Interface optimisation of an antibody Fv against a viral VRR-NUC domain-containing protein

The most distinctive residue of this site was a lysine, a long, positively charged side chain on a loop of the target, set close to a strongly greasy chain end. The target was the VRR-NUC domain-containing protein from an uncultured Caudovirales phage, and the sequence used may be only one domain of it. The binder was an antibody Fv, a paired heavy-chain and light-chain variable domain. All structures here were computed, and each effect reflects how a structure prediction model judged the interface, with no experiment to confirm it. Residues were numbered sequentially along each chain as shown, not by an antibody scheme.

Target sequence: MLESKIQTSCINHAKKNGWYCCKTIKVSVSGFPDLIMLKNGVCLFVEFKTIKGVQSELQKHQQKLLENQGFKYYLIRSLKEFKEIVLLL

Starting design: VH: QVQLVQSGAEVRKPGASTKVSCKASGYTFTNSKIHWVRQAPGQGLEWMGIINPNIGETTYAQKLQGRVTMTRDTSTSTVYMELSSLRSEDTAVYYCARQNFSPRDLSVYFHYWGQGTLVTVSS VL: QSVLTQPSSVSGTPGQRVTISCSGSSSNIGGYGVNWYQQLPGTAPKLLIYGNNKRPSGVPDRFSGSKSGTSASLAISGLQSEDEADYYCAALDISRVGVVFGGGTKLTVL

The lysine is the target's K72. Light-chain G31 made a backbone hydrogen bond to it, and light-chain Y32 packed against it while hydrogen-bonding to the target's Y74. The greasy end is the target's L87, L88 and L89. Heavy-chain K33 and I50 and light-chain L92 met its first two leucines, while heavy-chain F101 lay on the target's V42 and L89. This design was the first baseline.

The first step combined two light-chain mutations, G31→D and L92→R. Together they were predicted to destabilize the complex strongly, and the baseline was kept. G31 had bonded to the target's K72 through its backbone, and L92 had packed on the target's L88. Neither replacement was placed reliably by the model. A likely contributor was the charge that arginine brought to a greasy contact, although the pair cannot be separated.

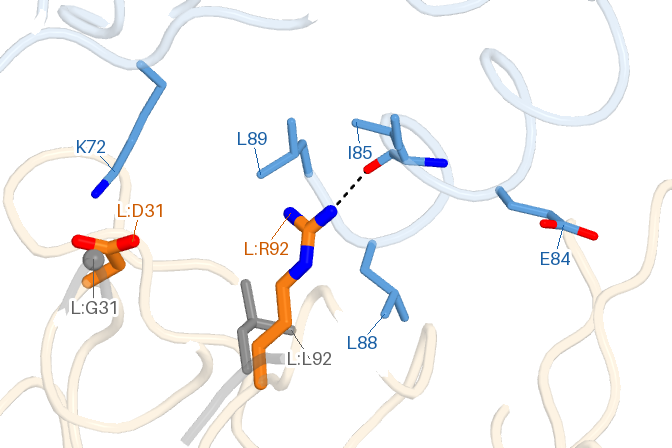
Close-up of light-chain G31→D and L92→R with the target's K72, E84, I85, L88 and L89; the old side chains are gray, the new ones orange and the target's residues blue. Here and below, any dashes link polar atoms that lie close in one sampled model; some don't hold up in repeat predictions, and the text doesn't count them.

In the heavy chain, K33→I and I50→S were then made together. This pair was expected to reduce affinity sharply, and the baseline stood. K33 had hydrogen-bonded to the backbone of the target's L87 and packed on that residue, while I50 had covered L87 and L88. Isoleucine cannot form the side-chain hydrogen bond, and serine offers much less greasy surface, so either loss may have mattered. The new side chains had no dependable position.

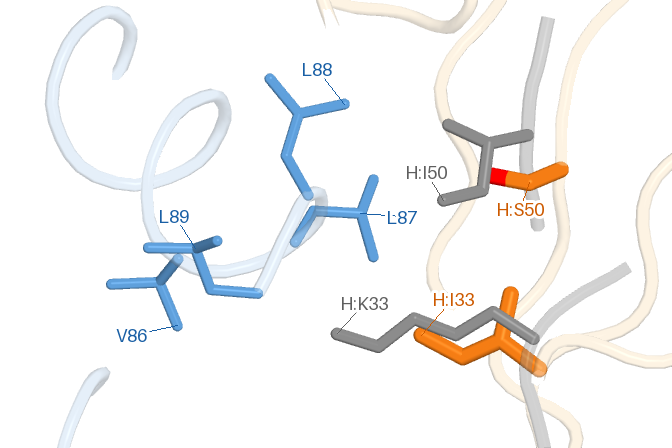
Close-up of heavy-chain K33→I and I50→S with the target's V86, L87, L88 and L89.

The third step made a single light-chain mutation, G31→L. It was predicted to destabilize the complex strongly, so the baseline did not change. With only this residue altered, the effect belonged to position 31 alone. Glycine has no side chain, and the bulk of leucine was probably poorly tolerated beside the target's K72, where the backbone hydrogen bond could no longer be modelled with confidence.

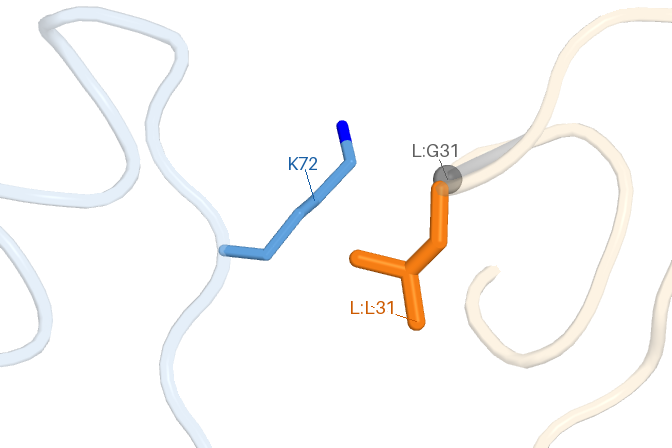
Close-up of light-chain G31→L with the target's K72.

Light-chain G31→A and Y32→D came next as a pair. A large reduction in affinity was expected, and the baseline was retained. Y32 had packed on the target's K72 and hydrogen-bonded to Y74. Aspartate has a charge that could in principle attract the lysine, but it lacks the aromatic ring, and that loss is a plausible part of the cause. The model settled neither new residue, and the share owed to alanine stayed unknown.

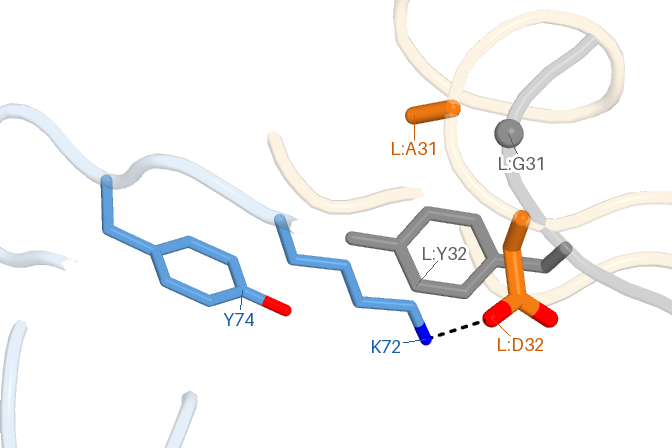
Close-up of light-chain G31→A and Y32→D with the target's K72 and Y74.

A further step joined heavy-chain I50→P to heavy-chain F101→Q. The two were predicted to destabilize the complex strongly, and the baseline remained in place. I50 had packed on the target's L87 and L88, and F101 on V42 and L89. Glutamine is polar, so it was probably a poor match for the greasy surface that phenylalanine had covered. Neither replacement was positioned with certainty, and the two effects could not be told apart.

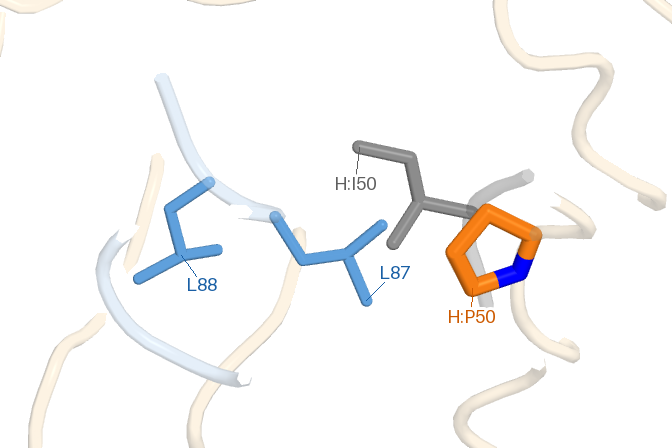
Close-up of heavy-chain I50→P with the target's L87 and L88.

Light-chain Y32→F was tested alone. It was expected to reduce affinity, though less severely than the mutations before it, and the baseline was kept. Phenylalanine retains the ring but has no hydroxyl group. The hydrogen bond to the target's Y74 disappeared, and only slight contact with K72 and Y74 remained. The hydroxyl therefore appeared to contribute to the predicted fit.

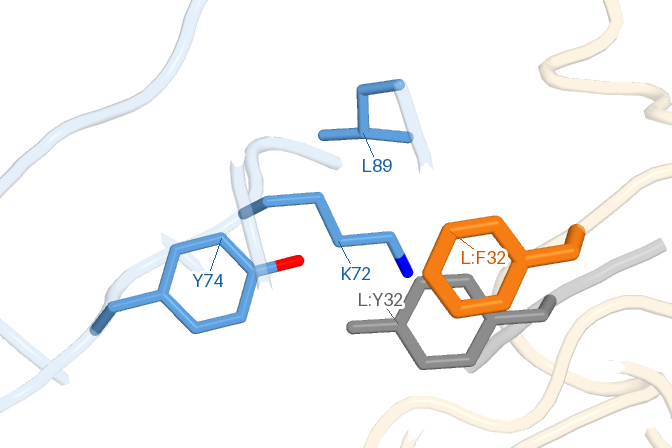
Close-up of light-chain Y32→F with the target's K72, Y74 and L89.

The seventh step paired heavy-chain F101→W with light-chain G31→A. This combination was predicted to destabilize the complex strongly, and the baseline was unchanged. Most of the contacts survived: W101 still packed on the target's V42 and L89, and A31 kept the backbone hydrogen bond to K72. Light-chain Y32, however, no longer packed on K72. That loss may have contributed, but the contacts do not fully explain so large a drop.

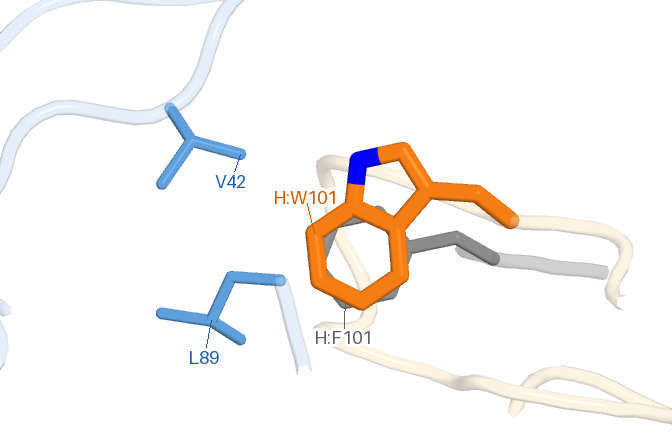
Close-up of heavy-chain F101→W with the target's V42 and L89.

Two light-chain mutations, Y32→W and L92→Y, were then introduced together. A sharp loss of affinity was expected, and the baseline held. Tryptophan is aromatic but larger than tyrosine, and tyrosine at position 92 is bulkier and more polar than the leucine that had packed on the target's L88. Crowding is one possible reason, but with both side chains uncertainly placed, it could not be assigned to either position.

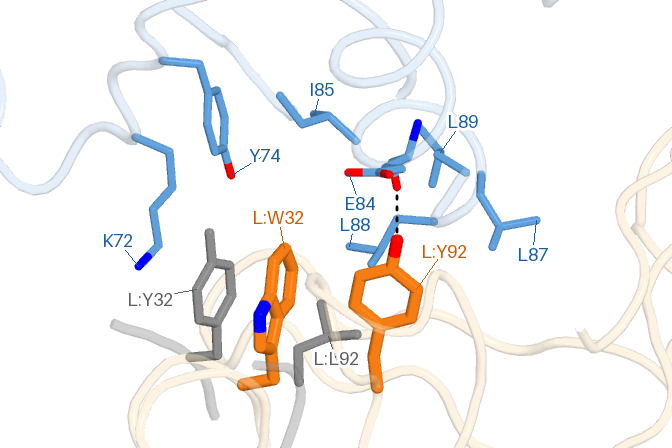
Close-up of light-chain Y32→W and L92→Y with the target's K72, Y74, E84, I85, L87, L88 and L89.

Light-chain Y32→T followed as a single mutation. It was predicted to destabilize the complex strongly, leaving the baseline as it was. Threonine keeps a hydroxyl group but is small and has no ring. Set beside the milder penalty for phenylalanine, this suggested that the ring mattered as well as the hydroxyl. T32 had no settled position against the target's K72 or Y74.

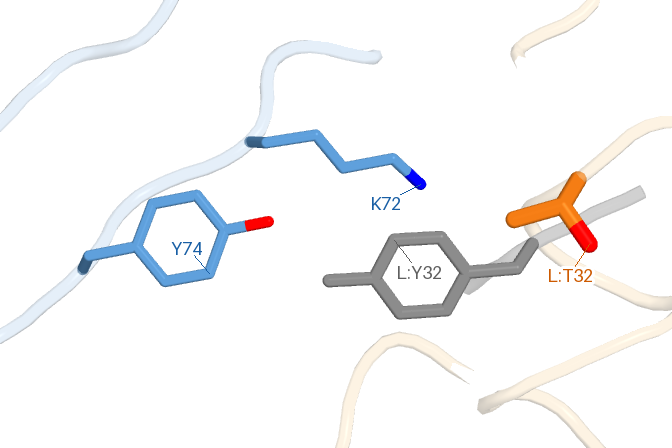
Close-up of light-chain Y32→T with the target's K72 and Y74.

The tenth step brought together heavy-chain I55→F and light-chain I94→M. The pair was expected to enhance affinity, and both mutations were carried into a new baseline. I94 had packed on the target's Y74 and I85, whereas M94 packed on I85, L88 and L89. The longer, still greasy methionine probably suited the leucine-rich end. Heavy-chain position 55 made only faint contact, with N17 before and K16 after, but its share was not isolated.

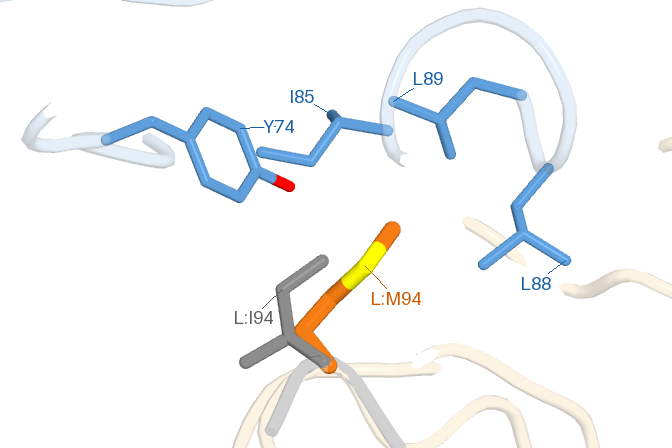
Close-up of light-chain I94→M with the target's Y74, I85, L88 and L89.

From this baseline, heavy-chain K33→Q was combined with light-chain M94→G. Together they were predicted to destabilize the complex strongly, and the baseline was not replaced. Q33 still hydrogen-bonded to the backbone of the target's L87, but the bond to V86 and the packing were gone. G94, without a side chain, made no lasting contact, which probably left greasy surface uncovered. Light-chain G31 also lost its hydrogen bond to K72, and light-chain V97 its packing on L88.

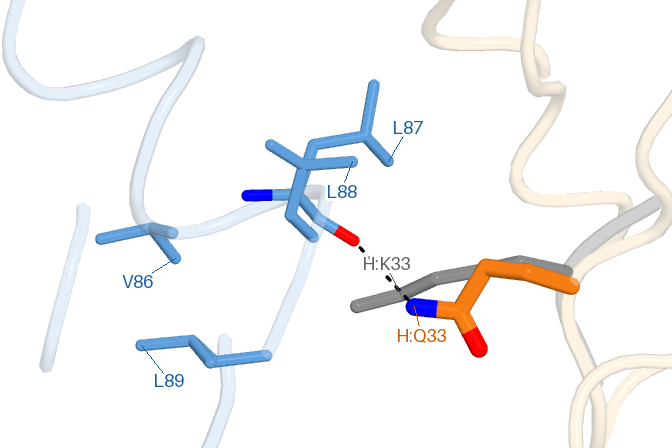
Close-up of heavy-chain K33→Q with the target's V86, L87, L88 and L89.

Heavy-chain F101→Y and light-chain Y32→F formed the next pair. Affinity was expected to fall sharply, and the baseline was retained. Y101 packed on the target's V42 and L89 just as F101 had. F32 still packed on K72 but lost the hydrogen bond to Y74, in keeping with the earlier result for this mutation alone. The added polarity of Y101 may also have counted, though the pair left this open.

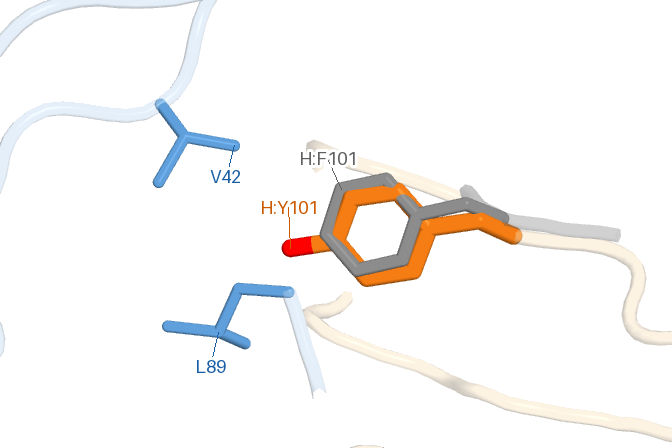
Close-up of heavy-chain F101→Y with the target's V42 and L89.

Light-chain G31→L was then repeated in the newer baseline. It was again predicted to destabilize the complex strongly, and the baseline stayed. The surrounding changes had not made leucine acceptable, and its position near the target's K72 was once more unresolved. Side-chain bulk remained the simplest explanation.

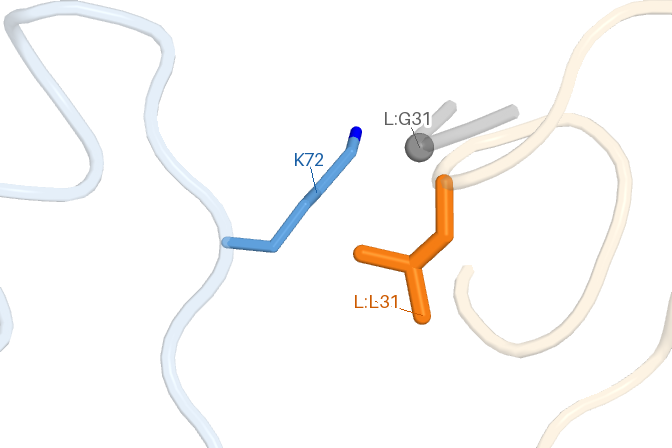
Close-up of light-chain G31→L with the target's K72.

Heavy-chain Q99→N and light-chain V97→P were made together. The pair was predicted to stabilize the complex, and both became part of the baseline. P97 kept the packing of V97 on the target's E84 and L88. Q99 had only grazed L88 and L89, and N99 made no steady contact. Elsewhere, heavy-chain T59 gained packing on E84 and light-chain M94 on Y74. These gains may have helped, but neither mutation could be given the credit.

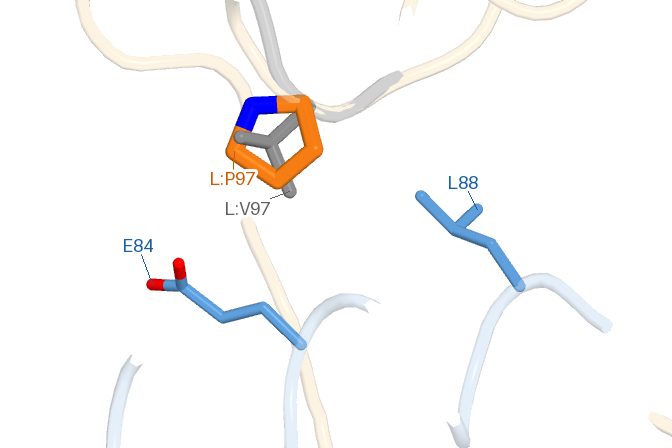
Close-up of light-chain V97→P with the target's E84 and L88.

Heavy-chain F101→L was made alone. It was expected to enhance affinity, and it entered the baseline. By this point F101 packed only on the target's L89, and L101 did the same, so a smaller greasy side chain was evidently sufficient. Heavy-chain K33 regained its hydrogen bond to the backbone of V86, heavy-chain P103 packed on G41, and light-chain L92 reached L89. The packing of heavy-chain T59 on E84 and of light-chain M94 on Y74 was lost.

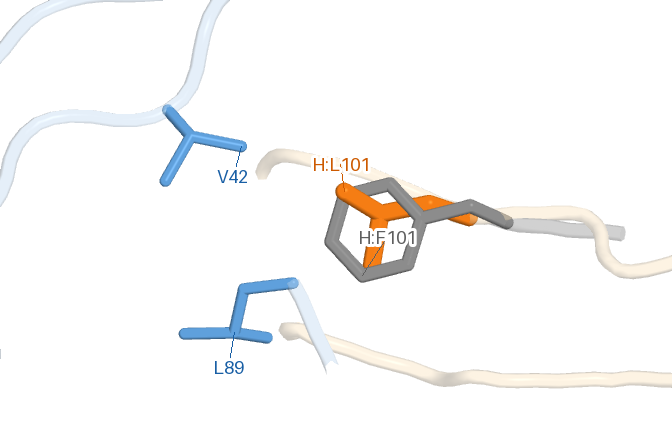
Close-up of heavy-chain F101→L with the target's V42 and L89.

The best design overall was therefore the one carrying heavy-chain I55→F, Q99→N and F101→L with light-chain I94→M and V97→P. Relative to the starting design, it was predicted to stabilize the complex greatly.

Final design: VH: QVQLVQSGAEVRKPGASTKVSCKASGYTFTNSKIHWVRQAPGQGLEWMGIINPNFGETTYAQKLQGRVTMTRDTSTSTVYMELSSLRSEDTAVYYCARNNLSPRDLSVYFHYWGQGTLVTVSS VL: QSVLTQPSSVSGTPGQRVTISCSGSSSNIGGYGVNWYQQLPGTAPKLLIYGNNKRPSGVPDRFSGSKSGTSASLAISGLQSEDEADYYCAALDMSRPGVVFGGGTKLTVL

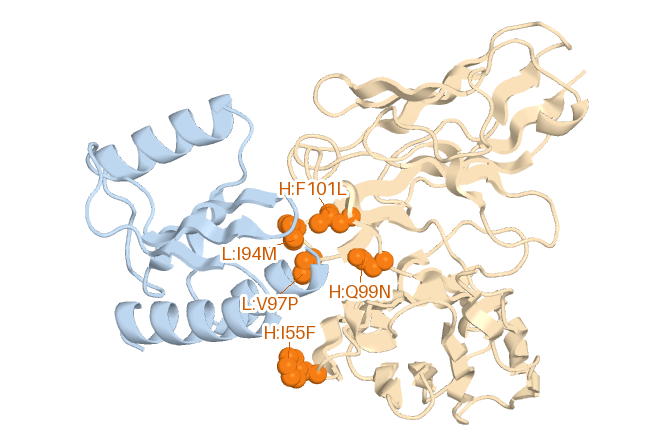
The whole final complex, with the target in pale blue, the binder in pale orange and the side chains that differ from the starting design as orange spheres.

For this target, the predictions favor a binder that covers the greasy end formed by L87, L88 and L89 and also holds K72 and Y74. Light-chain position 32 is the best-supported anchor: it needs tyrosine, with both ring and hydroxyl, since phenylalanine and threonine each did worse alone. Light-chain position 31 should stay glycine. Leucine failed there twice by itself, while alanine and aspartate failed only in company. At heavy-chain position 101, leucine is favored over phenylalanine; tryptophan, tyrosine and glutamine appeared only in losing pairs, so the case against them is weaker. Heavy-chain K33 and I50 and light-chain L92 are best left alone, as the first can hydrogen-bond to the target's backbone and the other two supply greasy contact, but their replacements were never tested singly. Methionine at light-chain position 94 and proline at 97 are reasonable choices that arrived with partners, as did heavy-chain F55 and N99. What the predictions advise against is bulk beside K72, loss of the tyrosine next to it, and, more tentatively, charged or polar side chains facing the leucines.